The target was a KHA domain-containing protein from asterids.

Target sequence: MMAEKAYKRKCTVYPFHPWDRKDNTKHGVVLWVPHSIEALVESAVEHLKVSMDSFLFLTEDAAKILDVNMICDNQKLYLITESQ

Starting antibody Fv, with heavy (HC) and light (LC) chains each numbered sequentially: VH: EVQLVESGGGLVQPGGSLRLSCAASGFTVKRRFIHWVRQAPGKGLEWVASILAILGTISYADSVKGRFTISADTSKNTAYLQMNSLRAEDTAVYYCARTYLEGSEDPNDSAAYWGQGTLVTVSS VL: DIQMTQSPSSLSASVGDRVTITCRASQSIGDYLAWYQQKPGKAPKLLIYSADYLQSGVPSRFSGSRSGTDFTLTISSLQPEDFATYYCQQYYSSVYTFGQGTKVEIK

Modelled complex:
Amino acid sequence: MMAEKAYKRKCTVYPFHPWDRKDNTKHGVVLWVPHSIEALVESAVEHLKVSMDSFLFLTEDAAKILDVNMICDNQKLYLITESQ
Amino acid sequence: EVQLVESGGGLVQPGGSLRLSCAASGFTVKRRFIHWVRQAPGKGLEWVASILAILGTISYADSVKGRFTISADTSKNTAYLQMNSLRAEDTAVYYCARTYLEGSEDPNDSAAYWGQGTLVTVSS
Amino acid sequence: DIQMTQSPSSLSASVGDRVTITCRASQSIGDYLAWYQQKPGKAPKLLIYSADYLQSGVPSRFSGSRSGTDFTLTISSLQPEDFATYYCQQYYSSVYTFGQGTKVEIK
Repeated sequence: MMAEKAYKRKCTVYPFHPWDRKDNTKHGVVLWVPHSIEALVESAVEHLKVSMDSFLFLTEDAAKILDVNMICDNQKLYLITESQ
Repeated sequence: EVQLVESGGGLVQPGGSLRLSCAASGFTVKRRFIHWVRQAPGKGLEWVASILAILGTISYADSVKGRFTISADTSKNTAYLQMNSLRAEDTAVYYCARTYLEGSEDPNDSAAYWGQGTLVTVSS
Repeated sequence: DIQMTQSPSSLSASVGDRVTITCRASQSIGDYLAWYQQKPGKAPKLLIYSADYLQSGVPSRFSGSRSGTDFTLTISSLQPEDFATYYCQQYYSSVYTFGQGTKVEIK
């Protein structure tokens, strides 16, 4: 049986703004893209230990990602708060 | 390690109210989905409600909408289920659970944990 | 609402038997399906998630598979500790649903 897991995507989530690269030792976390943005937030904040109240995912071009279906395989995402 | 402990169950008359608590240790409730799942005596599992406190995301089963309220007190690392307008069909053991972390590749982060359950009996 | 139809409702089997339990979703749910084991008086225990991914610490005699909206839990050689009720559960939507359960009893 050909597993539908071939459709699973990975992303790398960084805890900073895509245009704010202050420290080369900060690493992202590689995550499977889950079924919803809420589940992606759960995985990201648990691994990155983020404590802020508002979150959004940006692309490298600082475009907002609002739906997991818009995430490409191996995409870099940047998790920021409203104040970033 | 990770533990979830339910409390607050008991005997209540129809139309009454009860608040269940789910005290968590070994992880931070604010950053994880917490679920309430119930099981009527001799019956199967029924999902009731979930919360992801860091986002304020809440969902309910249709059978409890308008009567039950899920919440979390992140300073006490505890989730709650406020049950109002209780009916006989709400009689069940109520479990709280932290489900697996869907995005994680680490099997230990993917582990699901359930409490021991607390019995709610709604009868005249 | 996504309905999960589980069969059989119960079965009797001998130690060493191959046991198969099925679950059908009322719509496509991708691989977002979990299998749980529950023993009397105990909380459910996760066996399989993502349709066929075995949870850490679960014996390799347990396996899961998917064909479209049909999902299967297989116990390749039933052991005495496997007497329990088994539930499938979809987590595709934010309104989760369980199958009604399959009770596995020793013959």

All structures and effects described here were computed, and none was measured.

The first candidate, carrying HC I54V/LC Y32L, was predicted to bind about as well as the starting design, which remained the template. HC Val54 in CDR-H2 still packed against target Val45 and Phe55, and LC Leu32 met target His35 as the tyrosine had. Both sites seemed to tolerate a smaller hydrophobic side chain.

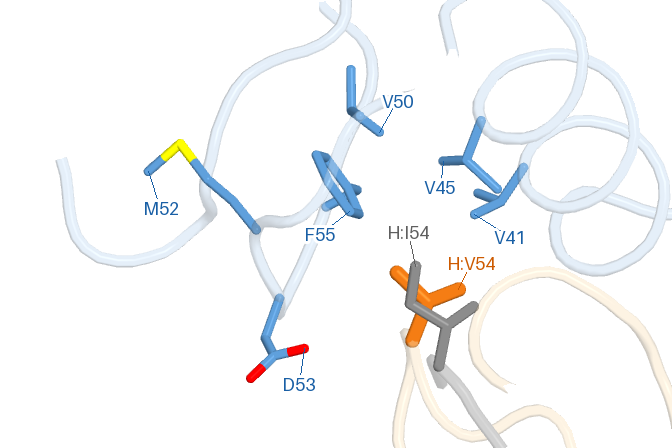
HC I54V near target Val45 and Phe55, with the old side chain gray, the new one orange and target residues blue. Dashes in these pictures mark polar contacts in a single prediction; the text counts only contacts that most of the models share.

In terms of predicted binding, HC R31F/L55F made the antibody far inferior to the template. HC Arg31 in CDR-H1 had formed a salt bridge with target Glu46, and HC Leu55 had rested on target Glu38 and Val41. The candidate could not be docked reliably, so lost charge pairing and excess bulk were only possible explanations.

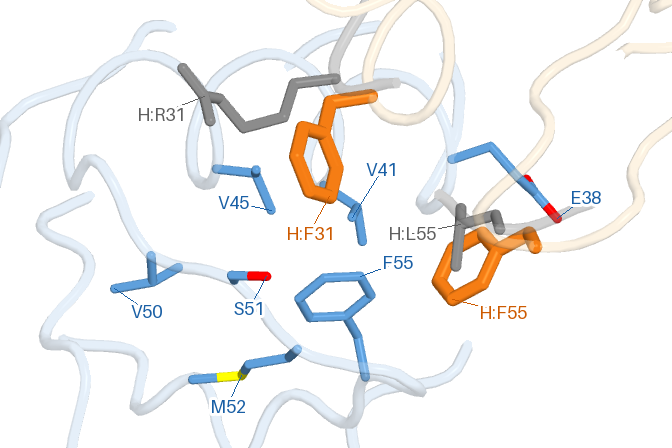
HC R31F/L55F near target Glu38, Val41, Val45 and Phe55.

Computed affinity after HC L52F/N108D improved, and this became the template. HC Leu52 had touched only target Glu42, whereas the phenylalanine also reached Val41, and HC Arg32 gained a salt bridge to target Glu46. HC position 108 made no persistent contact before or after. Fuller coverage of the helix by the ring was the likelier cause, although neither mutation was tried alone.

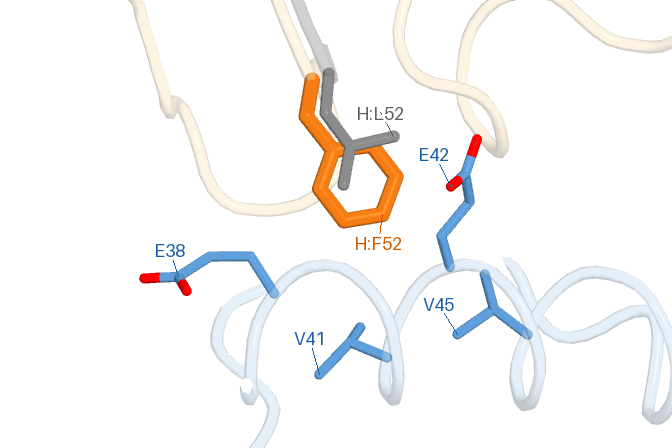
HC L52F beside target Val41 and Glu42.

For HC F52K/LC Y53Q, the model indicated severely impaired binding. The mutations removed the ring lying on target Val41 and Glu42, along with a CDR-L2 tyrosine that leaned on target Lys8. No dependable pose emerged, but lysine was plausibly a poor partner for the valine, even with acidic residues nearby.

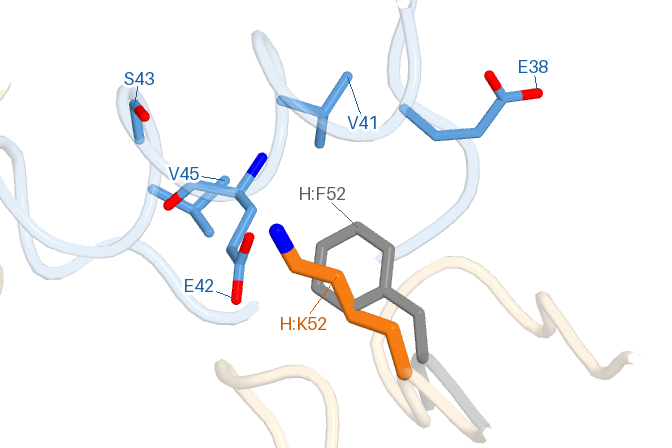
HC F52K overlaid on the template's pose, near target Val41 and Glu42.

The candidate with HC F33R/F52R was also predicted to fall far short of the template. These phenylalanines had together covered target Glu38, Val41 and Glu42. Arginines might seem suited to the glutamates, yet the antibody found no convincing placement. I suspect that this stretch of helix favored nonpolar cover over added charge.

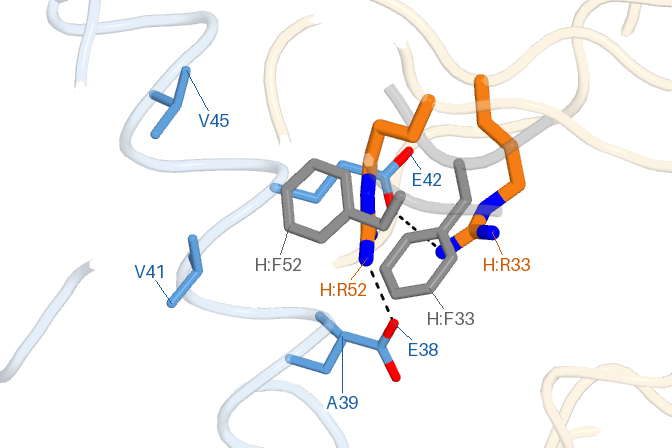
HC F33R/F52R near target Glu38, Val41 and Glu42.

HC F33D/LC Y53F presumably made the antibody a much weaker binder. HC Asp33 kept the backbone hydrogen bond to target Glu42, but lost the ring's packing and put a negative charge beside that glutamate. LC Phe53 lay against target Lys8 just as the tyrosine had, which pointed to the aspartate as the main problem.

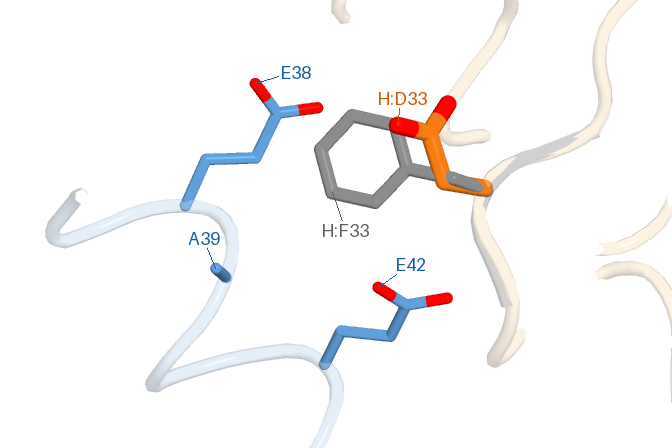
HC F33D near target Glu38, Ala39 and Glu42.

Predicted affinity after HC F33G/E105L was essentially unchanged, and the template stayed. HC Gly33 retained the backbone bond to target Glu42, while HC Phe52 extended onto target Glu38. In CDR-H3, Leu105 gave up the glutamate's hydrogen bond to target Trp32 but packed on both Trp32 and Val30. Gains may have offset losses, but the result suggested that removing the HC Phe33 ring was less harmful than replacing it with a charge.

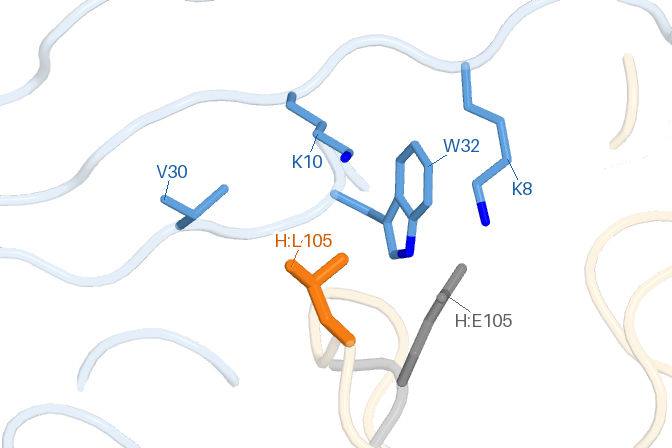
HC E105L near target Val30 and Trp32.

Modelled binding was badly impaired by HC R32D/LC D31H. HC Arg32 had formed salt bridges with target Glu42 and Glu46, whereas LC Asp31 only grazed target Lys5. The pose became too uncertain to read, but reversing a charge next to those glutamates was the obvious suspect.

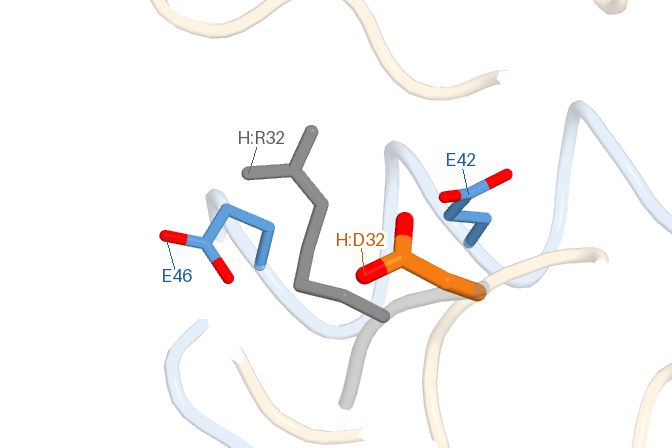
HC R32D beside target Glu42 and Glu46.

The antibody carrying HC K30R/LC Y53D was predicted to match the template and was not kept. HC Lys30 had made a salt bridge with target Asp53 and a hydrogen bond to the backbone of target Ser51, but the arginine only brushed that loop. LC Asp53 exchanged packing on target Lys8 for a salt bridge with it. The loss and gain may have cancelled.

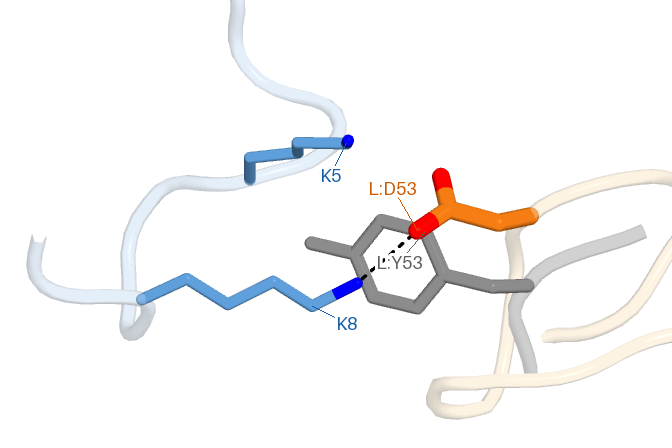
LC Y53D near target Lys5 and Lys8.

For expected binding, HC L101R/D109I was on par with the template, which again stayed. HC Leu101 had lain across target Glu42, Ser43 and Glu46, whereas the arginine shifted toward Ala39 and paired with Glu42. HC Ile109 packed on target Glu46 and His47, removing the aspartate's unfavorable approach to Glu46 but also its hydrogen bond to His47. These exchanges brought no clear net benefit.

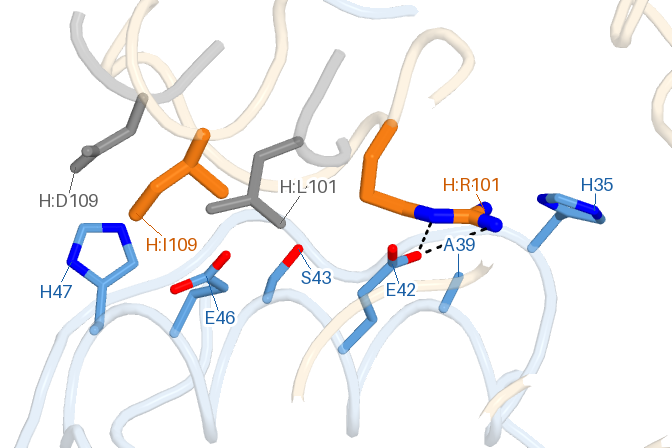
HC L101R/D109I near target Ala39, Glu42, Glu46 and His47.

Computed affinity rose after HC I54L/LC G30Y, and both mutations were carried forward. HC Leu54 held the same partners as the isoleucine, target Val45 and Phe55. In CDR-L1, Tyr30 reached target Tyr7, where glycine had offered no lasting contact, and neighboring LC Asp31 gained a salt bridge to target Lys8. The broader light-chain footprint may have helped, though a better leucine fit could not be excluded.

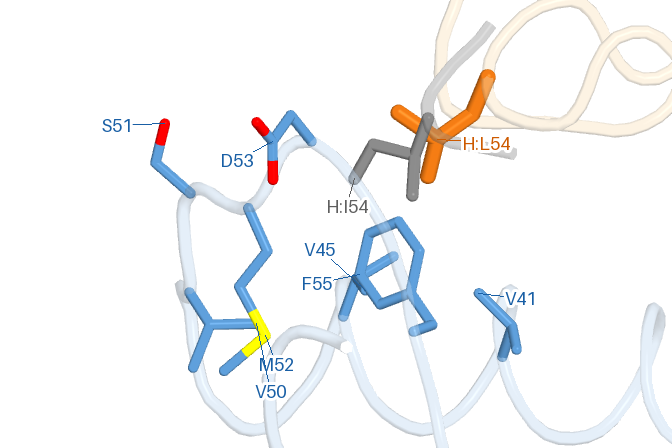
HC I54L near target Val45 and Phe55.

The model gave greatly impaired binding for HC F52V/L101I. HC Phe52 had by then spanned target Glu38, Val41 and Glu42, and HC Leu101 covered Glu42, Ser43 and Glu46. No trustworthy complex was obtained. Both replacements were hydrophobic but beta-branched, so reach and shape probably mattered at one or both sites.

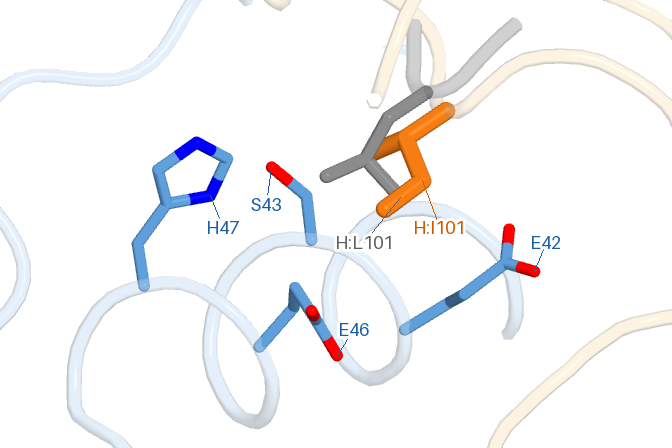
HC L101I near target Glu42, Ser43 and Glu46.

The candidate bearing HC L55H/G103R was predicted to bind far more weakly than the template. HC Leu55 had nestled against target Glu38, Val41 and Phe55, while the backbone of HC Gly103 hydrogen-bonded to target Trp32 and Ser43. Its placement was unresolved. A polar ring may have suited the leucine's site poorly, or arginine may have crowded the close backbone approach.

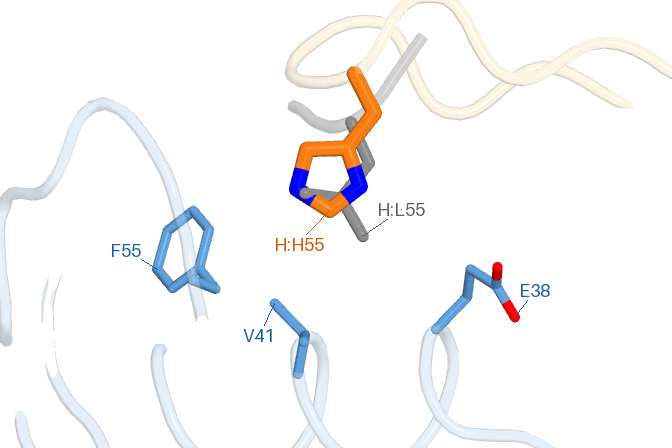
HC L55H overlaid on the template's pose, near target Glu38, Val41 and Phe55.

HC R31M/L101R left the antibody inferior in predicted binding. HC Met31 lost the salt bridge to target Glu46 and only skimmed the helix. HC Arg101 formed its own bridge to Glu46, evidently without compensating. Since L101R had been tolerated alongside D109I, losing HC Arg31 was the likelier cost, although the partner mutation and template differed.

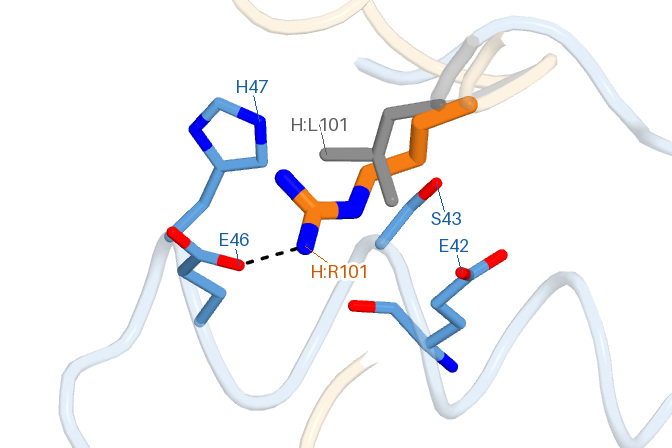
HC L101R near target Glu42, Ser43, Glu46 and His47.

Expected affinity after HC D109K/LC D31W improved, and this became the template. HC Lys109 replaced the aspartate's hydrogen bond to target His47 with packing on Glu46 and His47. It made no salt bridge, but removing an acid near Glu46 was plausibly favorable. LC Trp31 traded a salt bridge with target Lys8 for packing against it, while LC Tyr30 and Tyr53 lost their packing on the target. The two mutations' contributions could not be separated.

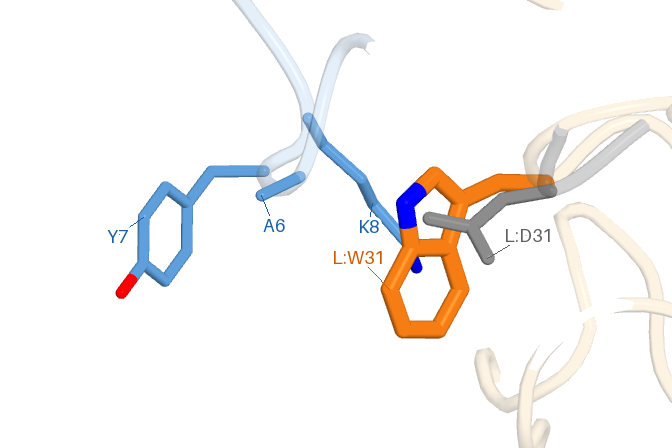
LC D31W near target Ala6, Tyr7 and Lys8.

That candidate was the best overall, with a confidently modelled interface and far better predicted binding than the start. It carried HC L52F/I54L/N108D/D109K and LC G30Y/D31W.

Final sequence: VH: EVQLVESGGGLVQPGGSLRLSCAASGFTVKRRFIHWVRQAPGKGLEWVASIFALLGTISYADSVKGRFTISADTSKNTAYLQMNSLRAEDTAVYYCARTYLEGSEDPDKSAAYWGQGTLVTVSS VL: DIQMTQSPSSLSASVGDRVTITCRASQSIYWYLAWYQQKPGKAPKLLIYSADYLQSGVPSRFSGSRSGTDFTLTISSLQPEDFATYYCQQYYSSVYTFGQGTKVEIK

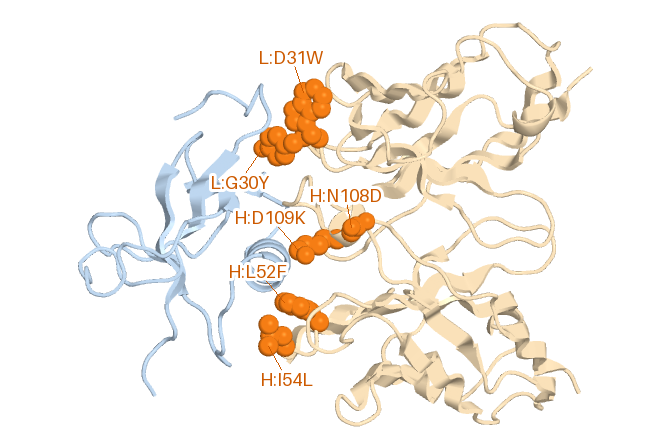
The final complex, with the target pale blue, the antibody pale orange and side chains that differ from the start as orange spheres.

Taken together, the predictions favored a binder that covered the target helix from Glu38 to His47 with nonpolar side chains flanked by positive charge. The preferred arrangement placed HC Arg31 and Arg32 against target Glu46 and Glu42, an aromatic ring at HC 52 over target Val41, and leucines at HC 54 and 55 against target Val41, Val45 and Phe55. In CDR-H3, it kept Leu101 on the helix, Gly103 close to target Trp32 and Glu102 bonded to target His35, with lysine at HC 109. Target Lys8 accepted either aromatic packing or an acidic partner from the light chain.

With the caveat that mutations always came in pairs, the predictions argued against acids at HC 32 or 33, basic or short side chains at HC 52, loss of HC Arg31, rings at HC 55 and bulk at HC 103. They also gave no support to adding arginines simply because the helix was acidic.